# Fitting a helical minibinder to an oxalate-binding protein

A broad hydrophobic surface poses a packing problem: a binder must cover nonpolar side chains closely enough to exclude water, without crowding them or burying unpaired charges. The site on this target, the oxalate-binding protein of a BD1-7 clade bacterium, consists largely of nonpolar strand residues, accompanied by loops and a few charged groups.

Target sequence: MKKLNIYADSTEAINGTDNTQWSALFDHEPLANVARIRLQPGIVQDRHFHRNGADIFIIIEGQGRLIYGDVSTKTEALVEEKSLEVARGDVYFIDPFQMHALENTGKNDLVWLNIAPGDHADIDCVYMR

Starting minibinder, 67 residues: SMTLEQKQEWAGKVLLPFIEYLVENAASDKERKVIEGLLAQFEKAYKKGDFKKQIEVILDLMDFLKQ

Structure prediction before any mutation:
Amino acid sequence: MKKLNIYADSTEAINGTDNTQWSALFDHEPLANVARIRLQPGIVQDRHFHRNGADIFIIIEGQGRLIYGDVSTKTEALVEEKSLEVARGDVYFIDPFQMHALENTGKNDLVWLNIAPGDHADIDCVYMR
Amino acid sequence: SMTLEQKQEWAGKVLLPFIEYLVENAASDKERKVIEGLLAQFEKAYKKGDFKKQIEVILDLMDFLKQ
Repeated sequence: MKKLNIYADSTEAINGTDNTQWSALFDHEPLANVARIRLQPGIVQDRHFHRNGADIFIIIEGQGRLIYGDVSTKTEALVEEKSLEVARGDVYFIDPFQMHALENTGKNDLVWLNIAPGDHADIDCVYMR
Repeated sequence: SMTLEQKQEWAGKVLLPFIEYLVENAASDKERKVIEGLLAQFEKAYKKGDFKKQIEVILDLMDFLKQ
């Protein structure tokens, strides 16, 4: 039996981006893990992408922007960087070779459900240089 | 962007089992009953293909569990 506390930071967080706090909620192999992630005010995740499988973000609360852009499958270089403002109820489907990073532009935590294959937290996570 | 059909397939494979898991692992009988009600709302929206309502239920679920 595993106790679930969706508001406690998990000591099992593997290697989230800088200053993110993870609560791993659900492991549904082979499709996805579900985690509640929060980002403190003024913090931005490190820019990264995955080579396999999609990330899905459901924005729960807070203010921020999603930084994103296509990554060349040949060179793994960022082609272009864009951003858009995020809001509660937004759902983002992020494909392989799409760079992404959330930034908290508000005064409270930015919180989302992060749904992705489990290896996106460690071995399939490619940080931009 | 995903089609409605793709969103429904994903919701059925991921979101539905996630809510069922939360029912099974509820901290109390009172909490379980509330989550069961939300699951029923999600299932109803899912059968109708109402993706917006499915996400609204997820938001309600997260709000409830925060309290």

All structures and binding effects described here were predicted by computation, and none was measured. Each variant was made from the best design so far and compared with it. Mutations always refer to the binder, and target residues are identified as such.

## 1. Leu15→Lys and Tyr21→Trp

In helix 1, Leu15 grazed target Ile58 and Ile115, while Tyr21 rested on target Leu4 and Phe26. With these mutations, the binder ended up binding far worse in the prediction, and the starting design was retained. No reliable pose emerged. A charge beside two isoleucines could be costly, but so could the bulkier ring.

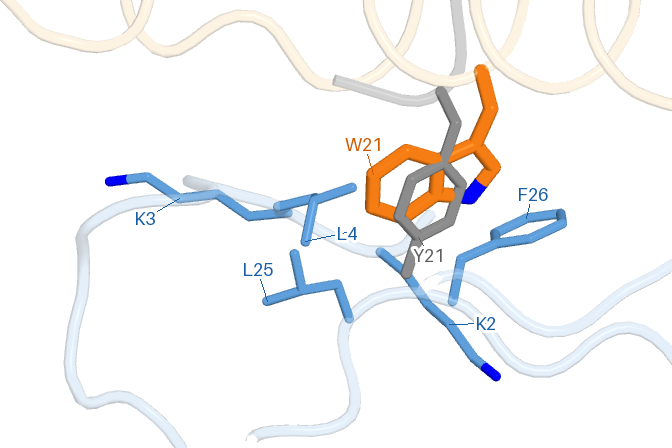
Tyr21→Trp, with the old side chain in gray, the new one in orange, and target residues including Leu4, Leu25 and Phe26 in blue. The close-ups each come from a single predicted structure, whose polar contacts are dashed; a bond that most other predictions lack is treated as absent in the text.

## 2. Lys7→Leu and Lys48→Ala

Lys7 in helix 1 brushed target Phe93, and Lys48 in helix 2 had no stable partner on the target. From what the model said, the pair likely enhanced binding, and both mutations were carried forward. Leu7 packed against target Phe93, while Ala48 stayed out of the interface. Leucine suits an aromatic neighbor better than lysine does, making it the likelier contributor, though it was not tested alone.

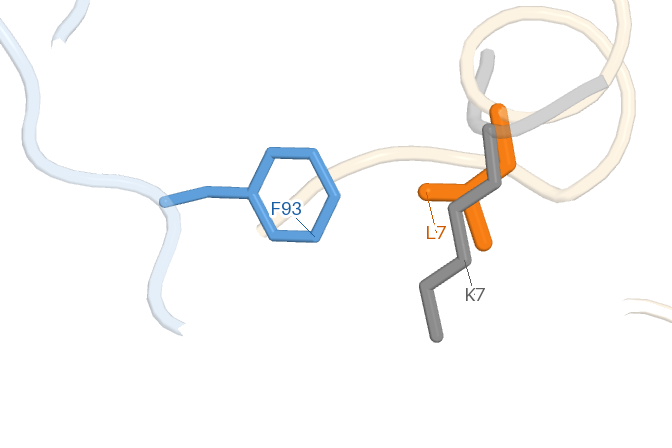
Lys7→Leu beside target Phe93.

## 3. Lys13→Glu and Glu20→Lys

In helix 1, Lys13 lay against target Leu31 and made a backbone hydrogen bond to target His28, whereas Glu20 made no lasting contact. Seemingly, this variant's predicted affinity was far lower than that of the best design so far, and it was dropped. Glu13 kept both interactions and Lys20 gained none, so the contacts did not explain the loss.

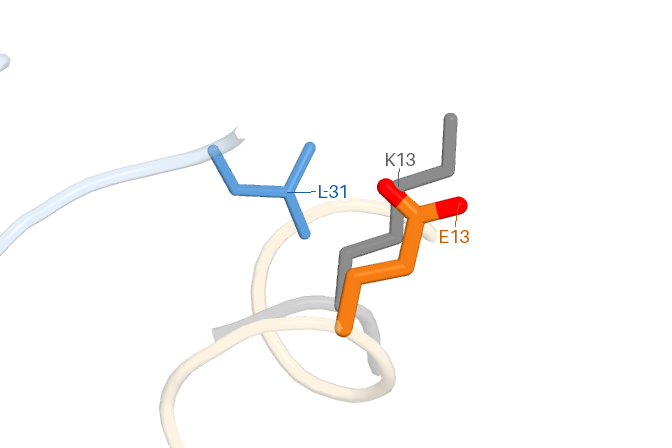
Lys13→Glu beside target Leu31.

## 4. Trp10→Gln and Tyr21→Asn

Trp10 in helix 1 covered target Ile56, Phe93 and Ile115, and Tyr21 leaned on target Phe26. Modelled binding under these mutations was greatly improved, and both were carried forward.

Gln10 made no steady contact, while Asn21 still met target Phe26. Elsewhere, binder Leu4 replaced binder Met2 on target Phe93, and binder Ala11 and Leu15 settled onto target Ile56 and Ile115, respectively. Removing bulky rings may have let the helix seat itself better, although neither mutation could be credited alone.

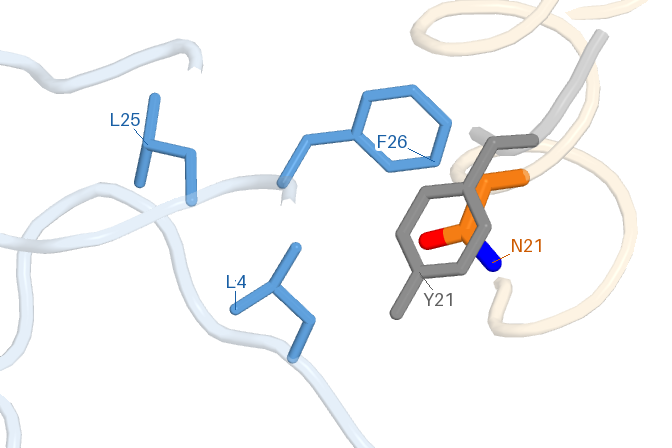
Tyr21→Asn with target Leu4, Leu25 and Phe26.

## 5. Lys13→Leu and Leu15→Phe

Lys13 now only skimmed target Leu31, and Leu15 sat against target Ile115. As for this pair, the binder ended up with much weaker predicted binding, and neither mutation was kept. Leu13 lightly touched target His28 and Leu31. Phe15 reached target Ile58, Leu113 and Ile115, but binder Ala11 left target Ile56. The larger ring may have propped the helix away from the strands.

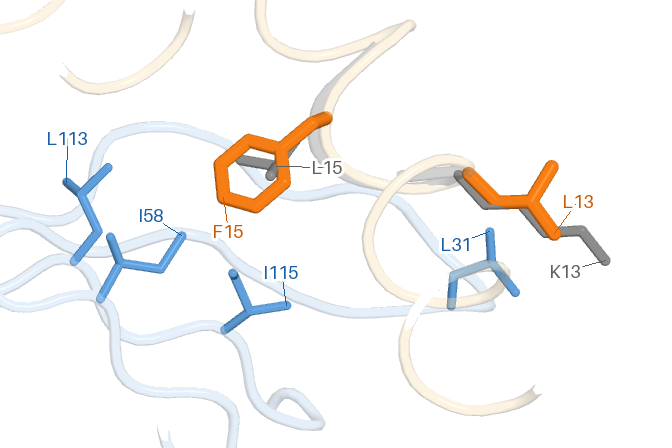
Leu15→Phe and Lys13→Leu with target Leu31, Ile58, Leu113 and Ile115.

## 6. Leu15→Phe and Asn25→Asp

Leu15 contacted target Ile115, while Asn25, farther along helix 1, grazed target Lys2, Lys3 and Leu4. According to the model, these mutations likely diminished binding sharply, and they were discarded. Asp25 held no stable contact. Phe15 again spread over target Ile58, Leu113 and Ile115 as binder Ala11 lost target Ile56. The repetition cast suspicion on phenylalanine: touching more residues need not mean fitting better.

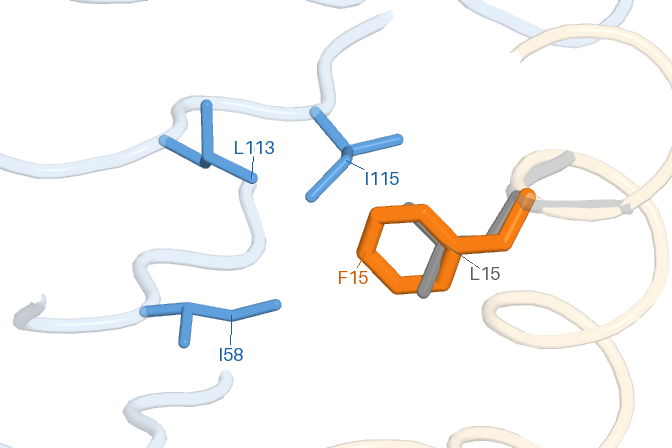
Leu15→Phe with target Ile58, Leu113 and Ile115, the old binder overlaid on the new pose.

## 7. Gln8→Glu and Ile58→Gly

Gln8 in helix 1 brushed target Phe93, and the binder's Ile58 in helix 3 lightly met the target's Ile58 and Leu113. The variant's computed affinity appeared far lower than that of the best design so far, which stayed in place. The model found no dependable pose. Glycine may have destabilized helix 3, or the new charge may have been unwelcome near an aromatic ring.

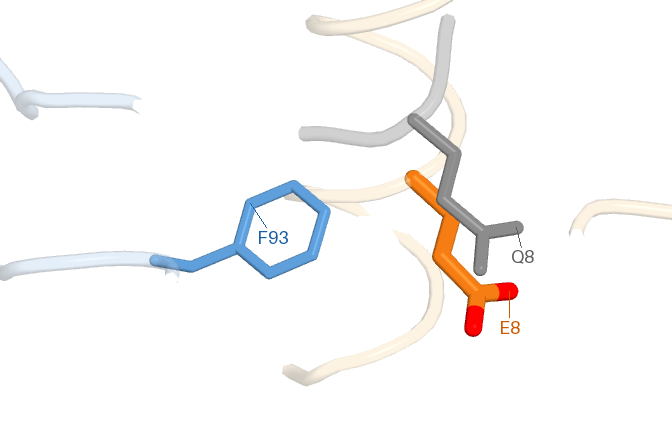
Gln8→Glu beside target Phe93.

## 8. Val14→Leu and Phe18→Trp

In helix 1, Val14 nestled against target Leu31, Ala32 and Ile115, and Phe18 against target Leu25, Phe26 and Val34. Predicted binding under these enlargements was impaired, and they were set aside. Trp18 added target Leu113, but Leu14 lost target Leu31, the pose moved, and binder Ala11 left target Ile56. The extra bulk probably could not fit without displacing the helix.

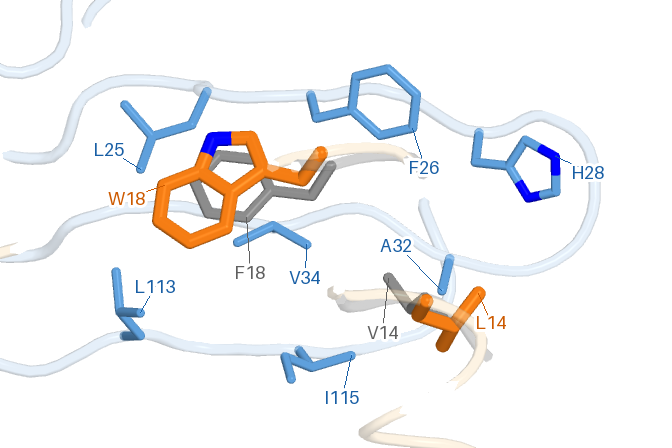
Val14→Leu and Phe18→Trp among target residues including Leu25, Phe26, Ala32, Val34, Leu113 and Ile115.

## 9. Ala11→Glu and Leu65→Ile

Ala11 in helix 1 rested on target Ile56, and Leu65 in helix 3 on target Ile6 and Tyr7. As for these mutations, the binder ended up binding far worse in the model, and both were dropped. Glu11 still met target Ile56, but the binder shifted, Ile65 lost steady contact, and binder Lys66 lost its backbone hydrogen bond to target Tyr7. A carboxylate on a nonpolar surface, or isoleucine's branching close to the helical backbone, could have been responsible.

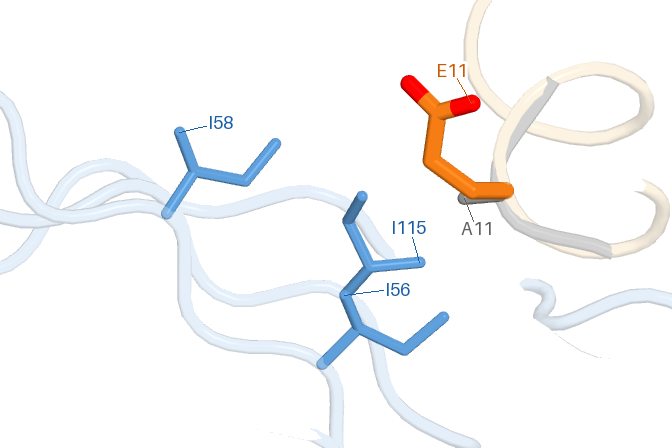
Ala11→Glu with target Ile56, Ile58 and Ile115, the old binder overlaid on the new pose.

## 10. Lys13→Asn and Met62→Ile

Lys13 grazed target Leu31. Met62 in helix 3 packed against target Ile6, Ile60 and Leu113, with a backbone hydrogen bond to target Tyr7. From what the model said, the pair likely diminished binding, and it was not kept. Asn13 just reached target His28. Ile62 contacted target Ile6, Tyr7 and Ile60 but not Leu113, and binder positions 62 and 66 both lost their hydrogen bonds to target Tyr7. Isoleucine may have lacked methionine's flexible reach.

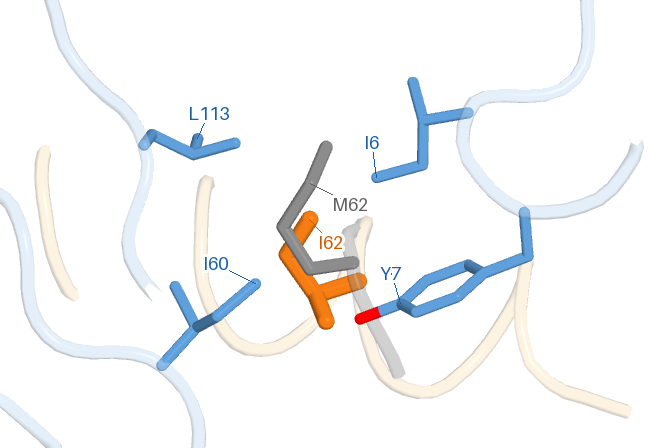
Met62→Ile with target Ile6, Tyr7, Ile60 and Leu113.

## 11. Ala11→Tyr and Phe18→Tyr

Ala11 touched target Ile56, while Phe18 lay among target Leu25, Phe26 and Val34. Seemingly, the variant's modelled affinity was much lower than that of the best design so far, so it was discarded. Tyr11 added target Ile115, but Tyr18 lost target Leu25. Binder Met62 also left target Leu113, and binder Lys66 left target Tyr7. Crowding at position 11, or a hydroxyl in the nonpolar surroundings of position 18, may have disturbed the fit.

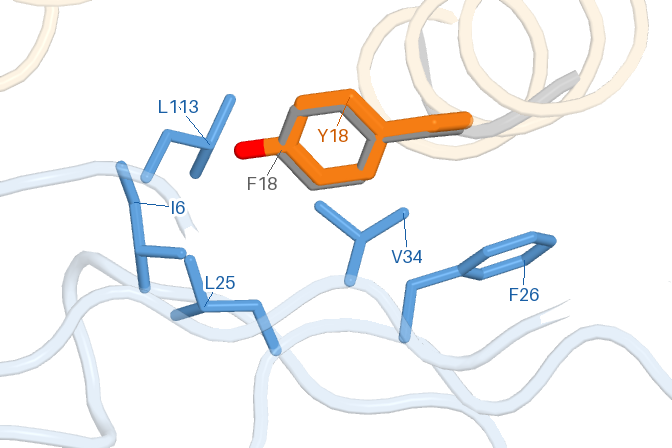
Phe18→Tyr with target Ile6, Leu25, Phe26, Val34 and Leu113.

## 12. Lys13→Phe and Phe18→Gln

Lys13 skimmed target Leu31, and Phe18 occupied the patch formed by target Leu25, Phe26 and Val34. Computed binding under this pair was severely impaired, and neither mutation was retained. Phe13 found no steady partner, and Gln18 only brushed target Leu25. As the pose shifted, binder Ala11, Val14 and Pro17 lost target Ile56, Ala32 and Phe26, respectively. A polar amide was probably a poor substitute for a hydrophobic anchor.

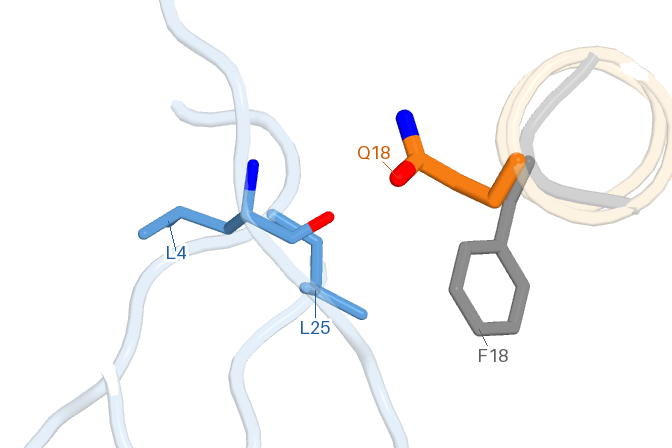
Phe18→Gln with target Leu4 and Leu25, the old binder overlaid on the new pose.

## 13. Gln10→Tyr

Gln10 in helix 1 had no lasting contact with the target. As for Gln10→Tyr, the binder ended up with better predicted binding, and the mutation was carried forward.

Tyr10 packed against target Ile56 in a shifted pose. Binder Ala11 gave up that same residue, and binder Met62 lost target Ile6 and its hydrogen bond to target Tyr7. This single mutation accounted for the gain, perhaps because a ring covered the isoleucine well enough to outweigh those losses.

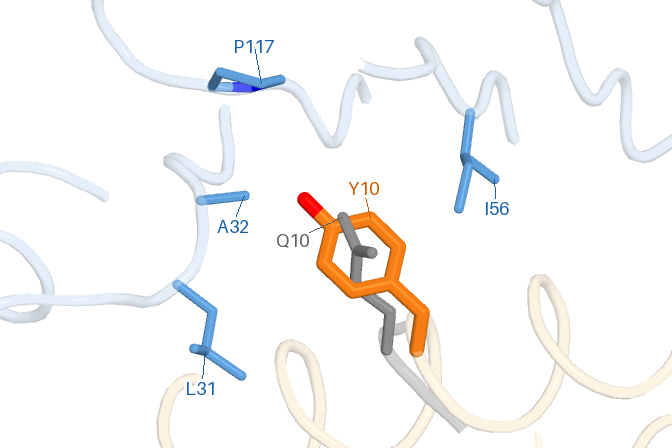
Gln10→Tyr with target Leu31, Ala32, Ile56 and Pro117.

## 14. Asn21→His and Leu59→Ala

Asn21 now lightly touched target Leu25, while Leu59 in helix 3 lay against target Ile60 and Arg88. By the model's account, these mutations likely diminished binding greatly, and they were dropped. His21 gained packing with target Phe26, but Ala59 kept only a glancing contact with target Arg88. Shortening leucine plausibly left a gap over target Ile60, although histidine may have shared the blame.

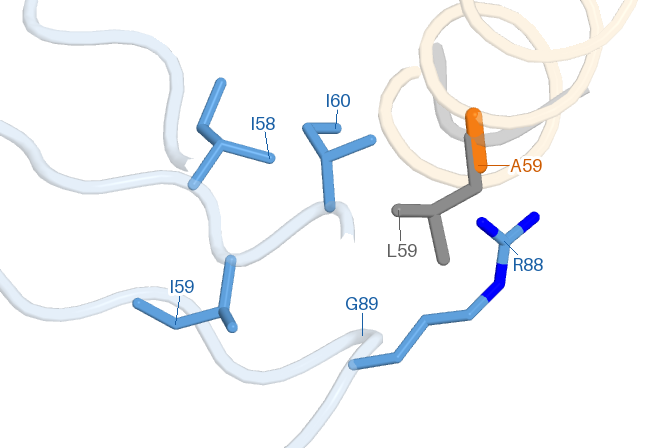
Leu59→Ala with target residues including Ile58, Ile60 and Arg88.

## 15. Gln8→Leu and Leu59→Gln

Gln8 grazed target Phe93, and Leu59 covered target Ile60 and Arg88. This variant's predicted affinity seemed far lower than that of the best design so far, and it was set aside. No trustworthy pose was available to inspect. A second setback involving position 59 suggested a need for nonpolar bulk there, but position 8 had also featured in two poorly performing pairs.

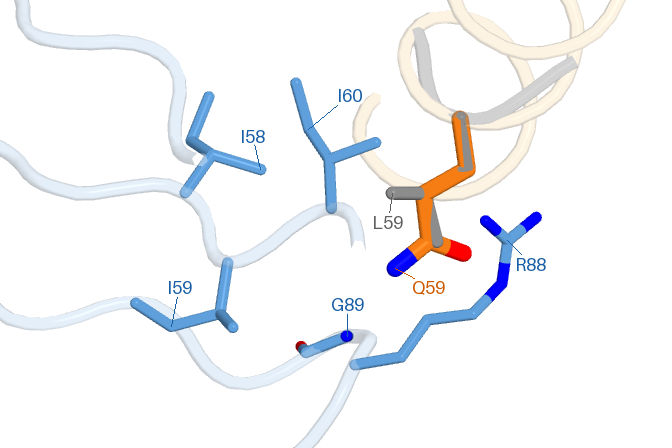
Leu59→Gln with target residues including Ile58, Ile60 and Arg88, the variant overlaid on the earlier design's pose.

## 16. Phe51→Leu

Phe51 in helix 3 rested on target Val91 and Phe93. Modelled binding under Phe51→Leu was greatly impaired, so phenylalanine stayed. Leu51 made no stable contact, the binder moved, and binder Met2 replaced binder Leu4 on target Phe93. Since leucine is also hydrophobic, this position probably depended on the ring's reach and flat shape.

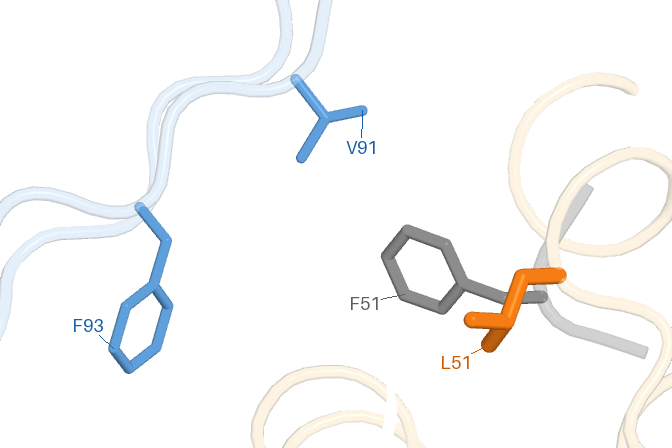
Phe51→Leu with target Val91 and Phe93.

## 17. Tyr10→Phe

Tyr10 lay against target Ile56. As for removing its hydroxyl, the binder ended up binding worse in the prediction, and tyrosine was retained.

Phe10 contacted target Ile56, Phe93 and Ile115, as Trp10 once had. The pose shifted, binder Met2 displaced binder Leu4 from target Phe93, and binder Leu65 gained target Ile6 and Tyr7. Meanwhile, binder Val14 lost target Ala32 and binder Leu15 lost target Ile115. The hydroxyl may have favored a ring position that left room for these neighbors, though no hydrogen bond from it to the target was seen.

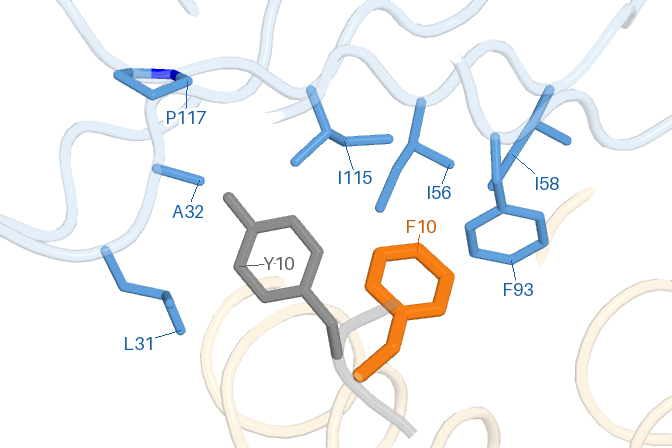
Tyr10→Phe with target residues including Ala32, Ile56, Phe93 and Ile115.

## 18. Pro17→Met and Lys66→Arg

Pro17 in helix 1 had no steady contact at this stage, while Lys66 in the terminal loop formed a salt bridge with target Glu61. From what the model said, the pair likely had little effect on binding, and it was not adopted. Met17 reached target Phe26, His28 and Leu31, Arg66 preserved the salt bridge, and binder Leu15 gained target Ile58. The contacts did not explain why the added packing brought no clear benefit.

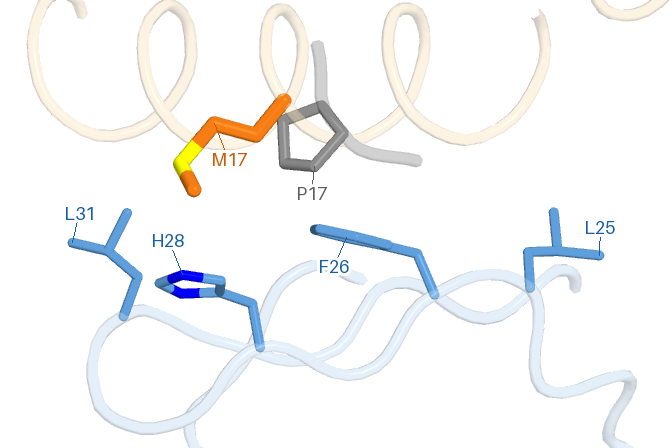
Pro17→Met with target Leu25, Phe26, His28 and Leu31.

## The final design and what this target favors

Variant 13 was the overall best, with far better predicted binding than the start and a confidently modelled interface. It carried Lys7→Leu, Trp10→Tyr (by way of glutamine), Tyr21→Asn and Lys48→Ala.

Final sequence: SMTLEQLQEYAGKVLLPFIENLVENAASDKERKVIEGLLAQFEKAYKAGDFKKQIEVILDLMDFLKQ

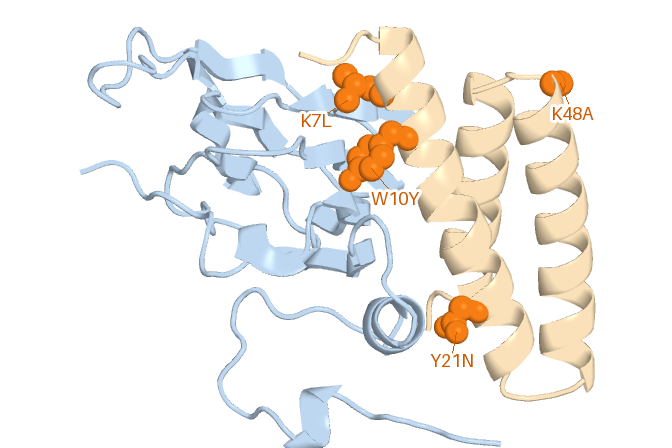
The final complex, with the target in pale blue, the binder in pale orange, and side chains that differ from the start as orange spheres.

The predictions favored two helices presenting nonpolar side chains of well-matched size. On helix 1, these were Leu4 and Leu7 against target Phe93, a compact Val14 against target Leu31, Ala32 and Ile115, Leu15 against target Ile115, and Phe18 against target Leu25 and Val34. At binder position 10, over target Ile56, tyrosine was preferred to both glutamine and phenylalanine.

On helix 3, they favored aromatic Phe51 against target Val91 and Phe93, aliphatic Ile55 against target Ile58 and Val91, and Leu59 and flexible Met62 against target Ile60. Acidic binder Asp63 paired with target Arg88, and basic binder Lys66 with target Glu61, a bridge that arginine also made. Binder positions 4, 55 and 63 were never varied, so their roles rested on modelled contacts alone.

The predictions argued against giving up the ring at binder position 51. Less directly, because the mutations came in pairs, they discouraged charge or bulk at 11 and 15, polar or larger replacements at 18, glycine at 58, and small or polar residues at 59. Every pair that replaced binder Lys13 also fared worse, for no reason evident in its own contacts. Overall, the model favored side chains that left their neighbors well seated over those that simply touched more of the target.